# Nanobody substitutions against an archaeal JAB domain-containing protein

An arginine, projecting from a helix beside a pair of leucines, was the most distinctive residue of this site on an archaeal JAB domain-containing protein. The binder was a nanobody (VHH) of 116 residues. Every structure here was computed, and every gain, loss or tie was a computational estimate rather than a measurement.

Target sequence: MNKHLKFFQEIQDLDVESEEVKREIIEMVTNEYWYLIYTASRLLSREISVLIDCNDEIWVDWGTVSQVKLSPPVGAKLPFKLWVHTHPYNNAYWSFTDRQSLEIAKTILEKALVLGEDGILFAQIQSTFSKVNGEIVRNLSWTEEDVTSWFEHHFKDFERSAN

Starting nanobody: QVQLVESGGGLVRTGGSLRLSCAASGSIIKYNSIKWYRQAPGLQREWIATIRPNGKVDYASSVEGRFTGSRENEETVYLYLNNLEPEDTAVYYCEVVDLETLIFYWGQGTQVTVSS

Modelled complex:
């Protein structure tokens, strides 16, 4: 039984910006339940953007059906540990808007995920927040080629939630 | 396993109308949002409408005012396509997620072709 069943049943009739939706997304981020976040994004028909700041505070923001920019909220503490966003109607890839966001944030963002229909694309932005990047100074860390499929990740989510 | 069946597509002239339907047995349609998408060759899939369990319908701006979604019974939803234009030519799909398994299901699609 999916323990998030009640939430998904309710979210189908909720407005996107409710505090209940944000609270549940934050809990999913805390547990790294990325498939559940993708599922919520698909049900709400909206891109979801999540930032984790340097104090492990989690910030949720909303895009349109097809676009969201990285937009640091007031009060978030730099640097950001992680930016996650969803493409509810497309594969995991770095769009033009995504690449603009990554370029703007390259000195303040350590990692990014995009969650798409086919899975998760992981980007490790070179530690531009660290001056030791001589051996790992590779802004090539965001490629289109290492999508982890939802089938594999979905099993991991269920195994964690059963614990 | 969920099986969705889309129907109602066809060839129609500019300005014409069609009614698409999406049906499945059991309660999957009754309790879940049903989403309509369309895809033309070489283009990205486009979300066009979501018919919520409470009956509210959300529309993409590209079709709002011309398309109407409805839940007319517990096993079928409809999408009424009015004032069709050649750019509406696409295969139309409905989609549901099984909230127990979190698996997304789509039908085979129904072709809509709008001639000028």
């Amino acid at each position: 039984m999916n323990k998030h069943l009640k939430f998904f049943q309710e979210i189908q009739d909720l407005d996107v910006e409710s505090e209940e939706v944000k609270r549940e997304i934050i809990e999913m981020v805390t547990n790294e339940y990325w498939y559940l976040i993708y599922t919520a994004s698909r049900l709400l028909s909206r891109e979801i953007s999540v930032l984790i700041d340097c104090n492990d505070e989690i910030w949720v923001d909303w895009g349109t059906v097809s676009q969201v920019k990285l937009s640091p909220p007031v009060g978030a503490k730099l640097p950001f540990k992680l930016w996650v966003h969803t493409h509810p109607y497309n594969n995991a890839y770095w769009s033009f808007t995504d690449r603009q966001s990554l370029e703007i944030a390259k000195t303040i963002l350590e990692k990014a995920l995009v969650l798409g229909e086919d899975g998760i694309l992981f980007a490790q932005i070179q530690s531009t927040f660290s001056k030791v990047n001589g051996e790992i100074v590779r802004n090539l860390s965001w490629t289109e080629e290492d999508v982890t499929s939802w089938f594999e990740h979905h099993f991991k989510d269920f195994e964690r939630s059963a614990n | 396993q969920v099986q969705l069946v889309e129907s109602g597509g066809g060839l129609v002239r500019t300005g014409g109308s069609l009614r698409l339907s999406c049906a499945a047995s059991g309660s999957i349609i009754k309790y879940n949002s049903i989403k309509w998408y369309r895809q033309a060759p070489g283009l990205q899939r486009e979300w066009i409408a979501t018919i919520r369990p409470n009956g509210k319908v959300d529309y993409a701006s590209s079709v709002e005012g011309r398309f109407t979604g409805s839940r007319e019974n517990e096993e079928t939803v409809y999408l009424y396509l009015n004032n069709l234009e050649p750019e509406d030519t696409a295969v139309y799909y409905c989609e549901v997620v099984d909230l127990e398994t979190l698996i997304f299901y789509w039908g085979q699609g129904t072709q809509v072709t709008v001639s000028s």

Residues were numbered sequentially along each chain, without an antibody numbering scheme. In the starting model, the nanobody's framework and CDR3 surrounded that arginine, target Arg42. CDR1 and CDR2 met the target's Gln12 and Asp13, while CDR3 also reached the helix carrying target Phe8. Each step made a substitution in the reference, meaning the best design up to that point.

## Step 1: p.Asn54Met

Compared with the reference, p.Asn54Met was predicted to preserve affinity for the target. Binder Asn54, in CDR2, had packed against target Asp13 and hydrogen-bonded to it through both backbone and side chain. Methionine kept the packing and the backbone bond but lost the side-chain bond, while binder Arg52 gained contact with Asp13. The asparagine's side-chain bond therefore seemed dispensable. The starting design remained the reference.

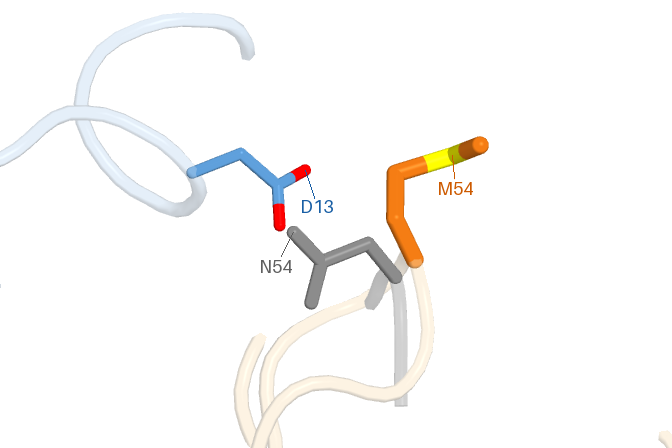
Close-up of p.Asn54Met beside target Asp13, with the old side chain in gray, the new one in orange and target residues in blue. Throughout, dashed lines are the polar contacts of just the one model drawn; the text counts only contacts that most of the models share.

## Step 2: p.Tyr31Lys

With p.Tyr31Lys, predicted binding came out weaker than for the reference. Binder Tyr31, in CDR1, had made a backbone hydrogen bond to target Gln12, whereas lysine made no lasting contact with the target. New hydrogen bonds elsewhere, from binder Ser33 and Arg52 to Gln12 and from binder Trp47 to target Ser45, did not compensate. Since the lost bond came from the backbone, the tyrosine ring may have acted indirectly, by holding the loop in shape. Tyr31 was retained.

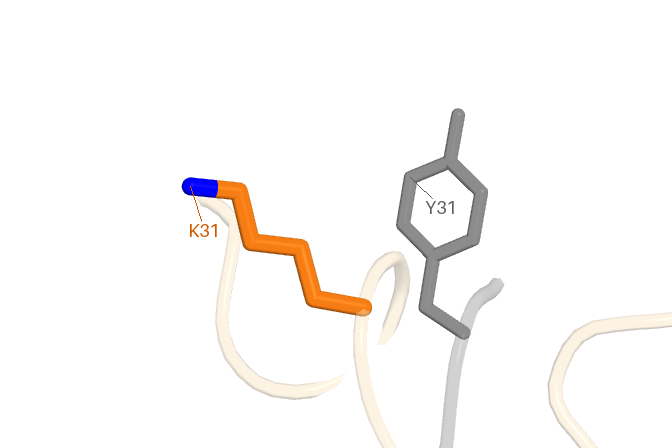
Close-up of p.Tyr31Lys, with no target residue near enough to be drawn.

## Step 3: p.Glu95Gln

The p.Glu95Gln mutant looked like a step backward in predicted affinity. Binder Glu95, in CDR3, had formed a salt bridge with target Arg42, but glutamine only grazed that arginine. The hydrogen bond from binder Lys35 to target Ser45 also disappeared, as did a like-charge approach between binder Arg45 and Arg42. Glutamine has nearly the shape of glutamate without its charge, which suggested that the charge was what mattered here. Glu95 stayed.

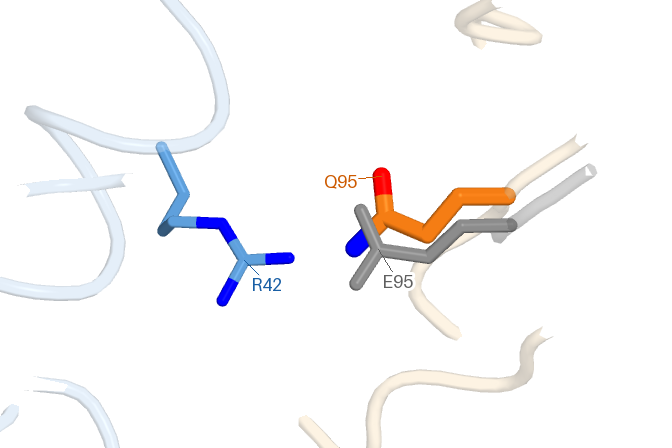
Close-up of p.Glu95Gln with target Arg42.

## Step 4: p.Lys35Tyr

Relative to the reference, p.Lys35Tyr was predicted to enhance affinity by a large margin. Binder Lys35, in CDR1, had hydrogen-bonded to target Ser45 and to the backbone of Arg42 and Leu43, and had packed against Leu43. Tyrosine kept only the bond to the Arg42 backbone and added packing against target Tyr89.

The surrounding interface shifted too. Binder Thr50 gained a hydrogen bond to Tyr89, and binder Lys56 settled against target Asp15 in a salt bridge. Binder Arg45 no longer crowded the like charge of Arg42, while binder Val97 and Leu99 lost their packing on target Leu43 and Leu5, respectively. A plausible reading was that lysine had been costly to bury near an arginine, and that a neutral side chain reaching Tyr89 fitted better. This variant became the reference.

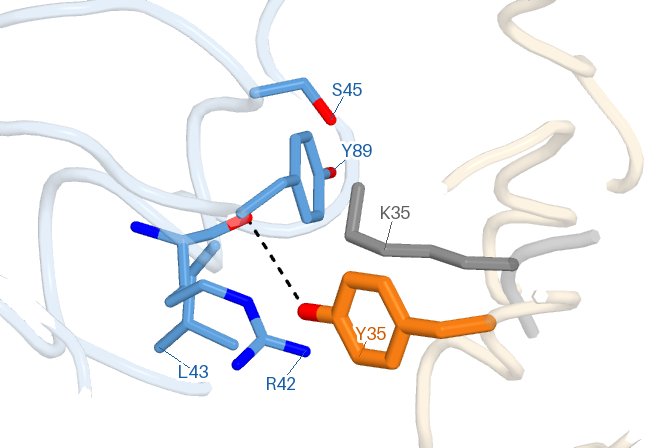
Close-up of p.Lys35Tyr among target Arg42, Leu43, Ser45 and Tyr89.

## Step 5: p.Phe104Tyr

With p.Phe104Tyr, modelled binding came out about equal to that of the reference. Binder Phe104, in CDR3, had lain against target Arg42, and tyrosine kept that contact while adding a hydrogen bond to it. Binder Arg52, Asp58 and Leu99 picked up contacts with target Leu44, Ser45 and Gln12, respectively. However, binder Tyr35 lost its bond to the Arg42 backbone, and binder Arg45 lost its salt bridge with target Glu117. Gains and losses may simply have cancelled, and the substitution was not carried forward.

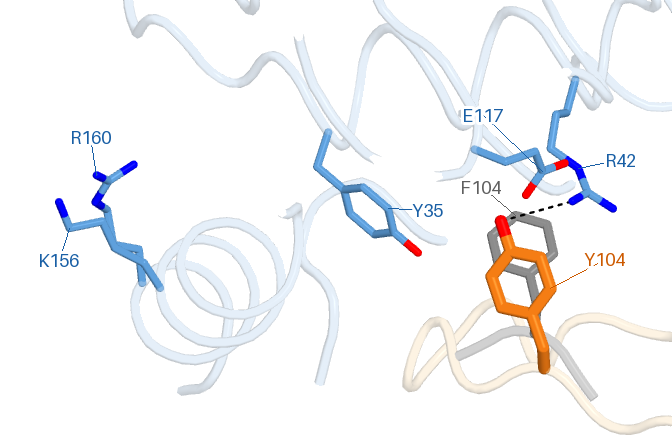
Close-up of p.Phe104Tyr with target Tyr35, Arg42, Glu117, Lys156 and Arg160.

## Step 6: p.Asn54Tyr

In the predictions, the p.Asn54Tyr mutant looked like a severe setback. Asparagine had packed and hydrogen-bonded against target Asp13, but with tyrosine the nanobody could not be placed on the target with any confidence, so there were no new contacts to interpret. Because flexible methionine had been tolerated, a bulky, rigid ring may have been hard to fit at this bend of CDR2, though that remained conjecture. Asn54 was kept.

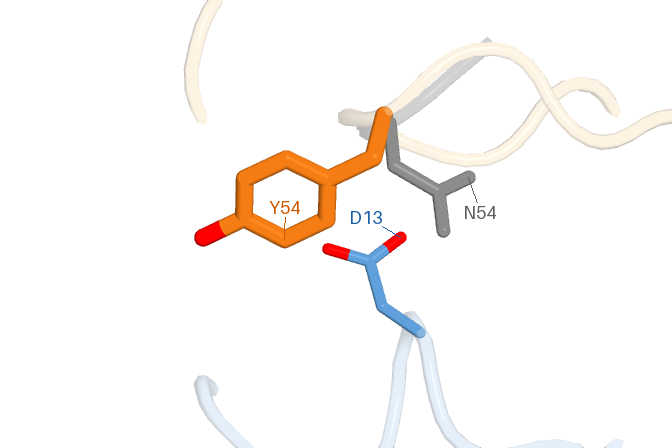
Close-up of p.Asn54Tyr beside target Asp13, with the variant overlaid on the earlier design's pose.

## Step 7: p.Tyr35Gln

Compared with the reference, p.Tyr35Gln was expected to leave affinity essentially unchanged. Like binder Tyr35, glutamine packed against target Tyr89, although it lost the hydrogen bond to the Arg42 backbone. Elsewhere, binder Ser33 gained a hydrogen bond to target Gln12, Arg52 gained one to the backbone of target Leu44, and Asp58 came to rest on target Ser45. An aromatic ring was apparently not required to match tyrosine, which fitted the idea that shedding the lysine's charge and reaching Tyr89 had been the useful changes. The reference kept its tyrosine.

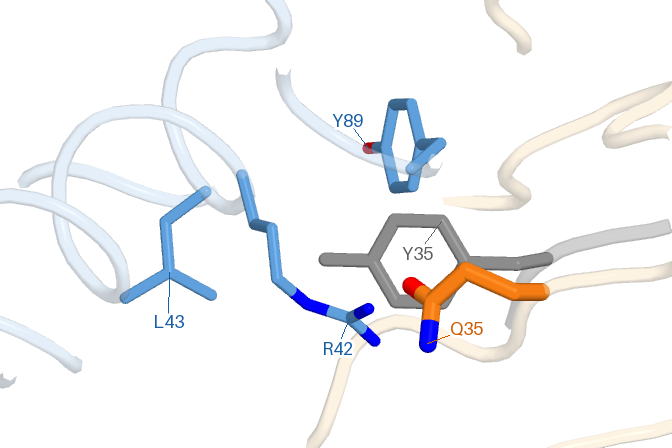
Close-up of p.Tyr35Gln with target Arg42, Leu43 and Tyr89.

## Step 8: p.Leu99Asn

With p.Leu99Asn, predicted binding came out far weaker than for the reference. Binder Leu99, in CDR3, had nestled against target Phe8, Gln9 and Leu43, a largely hydrophobic patch between helices. The asparagine variant yielded no trustworthy model of the complex. Asparagine is close to leucine in size, but its amide needs hydrogen-bond partners that such a surface offers poorly, so the substitution probably removed a hydrophobic anchor. Leu99 was retained.

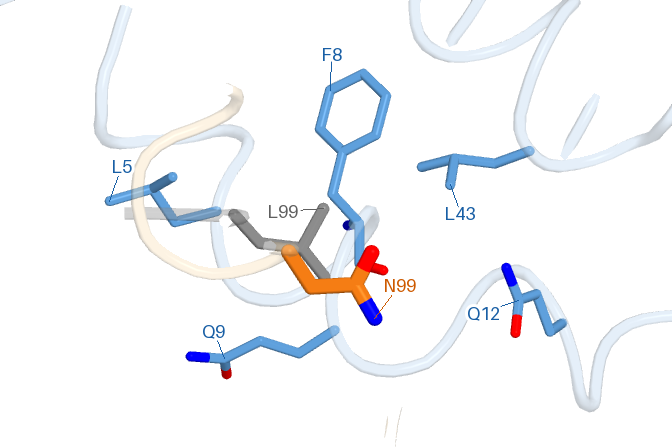
Close-up of p.Leu99Asn with target Leu5, Phe8, Gln9, Gln12 and Leu43.

## Step 9: p.Tyr35Phe

The p.Tyr35Phe mutant looked like an improvement in computed affinity. Binder Tyr35 had hydrogen-bonded to the backbone of target Arg42 and packed against Tyr89, whereas phenylalanine, lacking the hydroxyl, packed against both residues. Binder Arg52 gained a bond to the target Leu44 backbone, Asp58 gained contact with target Ser45, and Asn54 lost its side-chain bond to target Asp13.

The Arg52 and Asp58 contacts had also appeared in steps 5 and 7 without a predicted benefit, so they were unlikely to be the whole explanation. More probably, the space between Arg42 and Tyr89 suited a nonpolar ring better than a polar group. The Phe35 design became the reference.

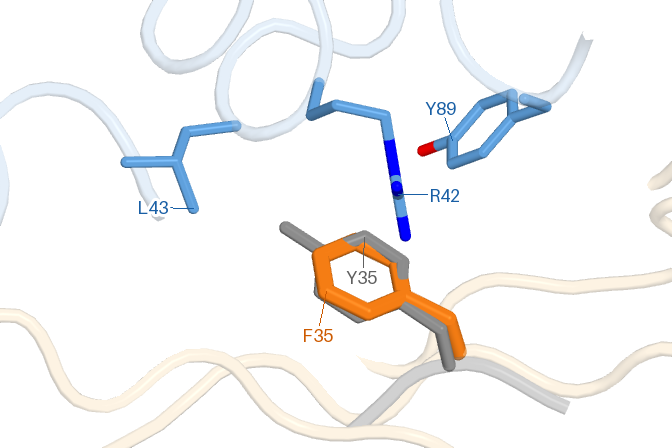
Close-up of p.Tyr35Phe with target Arg42, Leu43 and Tyr89.

## Step 10: p.Asn54Arg

Set against the reference, p.Asn54Arg was predicted to maintain affinity. Binder Asn54 now held target Asp13 through a backbone hydrogen bond and packing, and arginine did the same. No salt bridge formed despite the opposite charges, perhaps because the long side chain pointed its charged end toward solvent. The reference was unchanged.

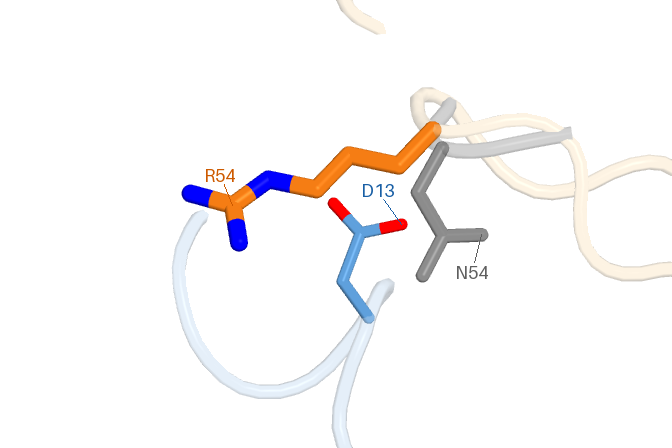
Close-up of p.Asn54Arg beside target Asp13.

## Step 11: p.Asn54Ser

With p.Asn54Ser, computed binding came out level with the reference. Serine kept the asparagine's backbone bond and packing with target Asp13 and added a side-chain hydrogen bond, while binder Arg52 also packed against Asp13. As in step 1, a side-chain bond here seemed to count for little, possibly because water could serve the aspartate equally well. Serine was not adopted.

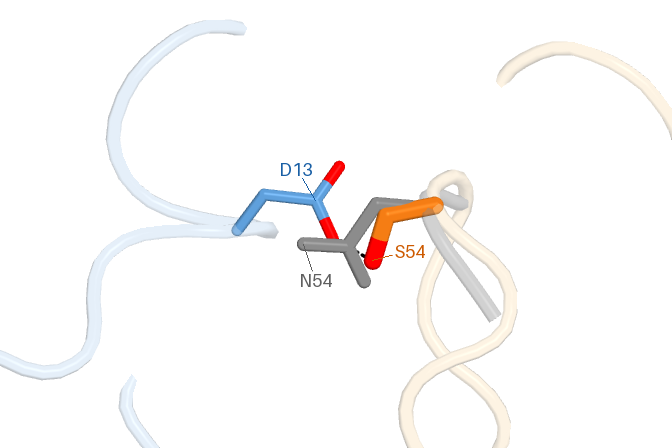
Close-up of p.Asn54Ser beside target Asp13.

## Step 12: p.Ser33Ala

The p.Ser33Ala mutant looked like a wash for predicted affinity. Binder Ser33, in CDR1, had bonded to target Gln12 through its backbone, and alanine did likewise. Binder Asn54 also regained its side-chain bond to target Asp13. The serine hydroxyl thus appeared unnecessary, at least when another small residue took its place. The reference kept Ser33.

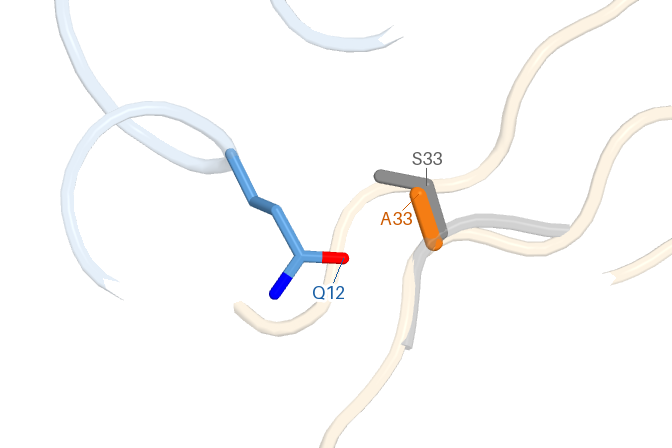
Close-up of p.Ser33Ala beside target Gln12.

## Step 13: p.Asp98Glu

Compared with the reference, p.Asp98Glu was predicted to preserve affinity. Neither acidic residue at this CDR3 position touched the target consistently. Over in CDR2, binder Asn54 regained its side-chain bond to target Asp13, Arg52 lost its bond to the target Leu14 backbone, and Lys56 lost its packing and salt bridge with target Asp15. The contacts did not explain these distant shifts, but the tie suggested that the Asp15 salt bridge was not essential. Asp98 stayed.

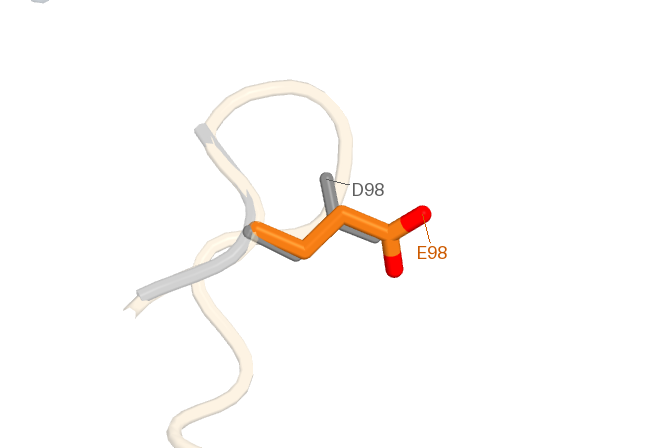
Close-up of p.Asp98Glu, with no target residue close enough to appear.

## Step 14: p.Phe104Glu

With p.Phe104Glu, predicted binding came out about the same as for the reference. Glutamate traded the phenylalanine's packing on target Arg42 for a salt bridge with it, but also brought a negative charge close to target Glu117. Binder Leu99 gained packing on target Gln12. Meanwhile, binder Tyr37 lost its hydrogen bond to Arg42, Arg45 lost its salt bridge with Glu117, and Leu102 lost its backbone bond to the target's Tyr35. Repulsion and disturbed neighbors probably offset the new charge pair, and Phe104 was kept.

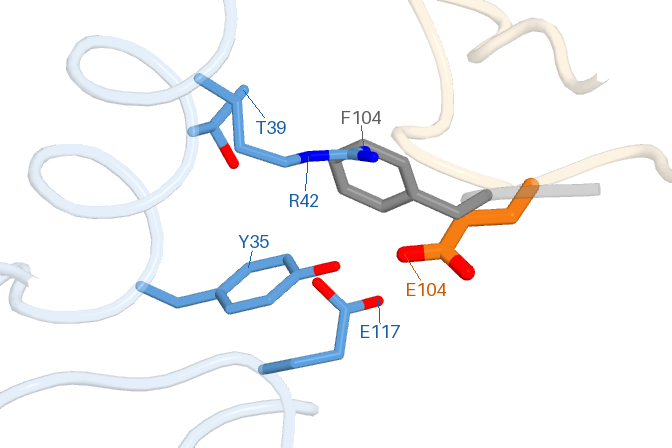
Close-up of p.Phe104Glu with target Tyr35, Thr39, Arg42 and Glu117.

## Step 15: p.Asn54Lys

The p.Asn54Lys mutant looked like a tie in modelled affinity. Lysine reproduced the asparagine's backbone hydrogen bond and packing with target Asp13 and, like arginine, formed no salt bridge. This again suggested that a positive charge here had little to offer. The substitution was not carried forward.

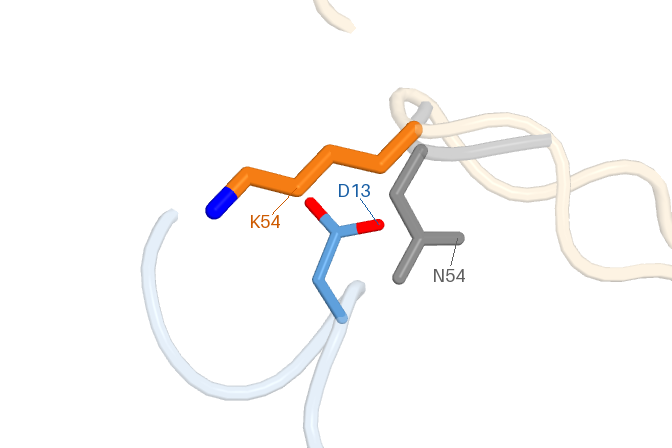
Close-up of p.Asn54Lys beside target Asp13.

## The best design

The best design was the one from step 9. It differed from the start only by p.Lys35Phe, reached by way of tyrosine. It was predicted to bind far better than the starting nanobody, and its interface was modelled with confidence.

Final nanobody: QVQLVESGGGLVRTGGSLRLSCAASGSIIKYNSIFWYRQAPGLQREWIATIRPNGKVDYASSVEGRFTGSRENEETVYLYLNNLEPEDTAVYYCEVVDLETLIFYWGQGTQVTVSS

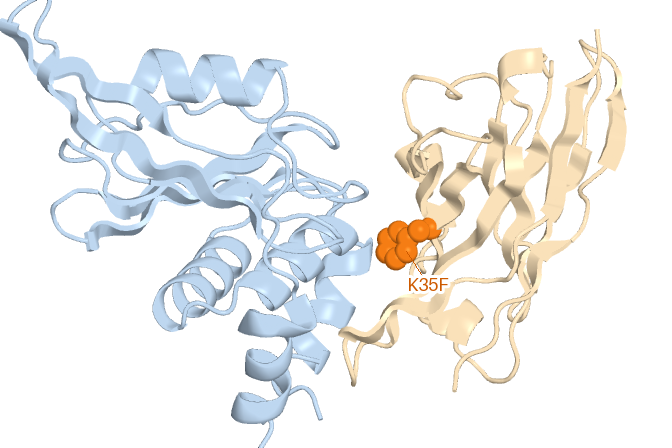
The whole final complex, with the target in pale blue, the binder in pale orange and the side chain that differs from the start as orange spheres.

## What the predictions favored at this site

Around target Arg42, the predictions favored a negative charge at binder position 95 and an uncharged side chain at binder position 35 that could pack against target Tyr89. Phenylalanine did best there, tyrosine and glutamine came next, and lysine did worst. They also favored hydrophobic leucine at binder position 99, facing the patch around target Phe8, and tyrosine over lysine at position 31. Binder Tyr37, Trp47, Arg52 and Leu102 also lined the interface, but were never substituted.

Other positions were more forgiving. Binder position 104 accepted phenylalanine, tyrosine or glutamate beside Arg42. Positions 33 and 54 held target Gln12 and Asp13 largely through the backbone, with position 33 accepting alanine and position 54 accepting small or flexible side chains. Extra hydrogen bonds or salt bridges at positions 54 and 104 brought no predicted gain. The predictions argued against lysine at position 31 or 35, neutralizing Glu95 and, most strongly, tyrosine at position 54 or polar asparagine in place of Leu99.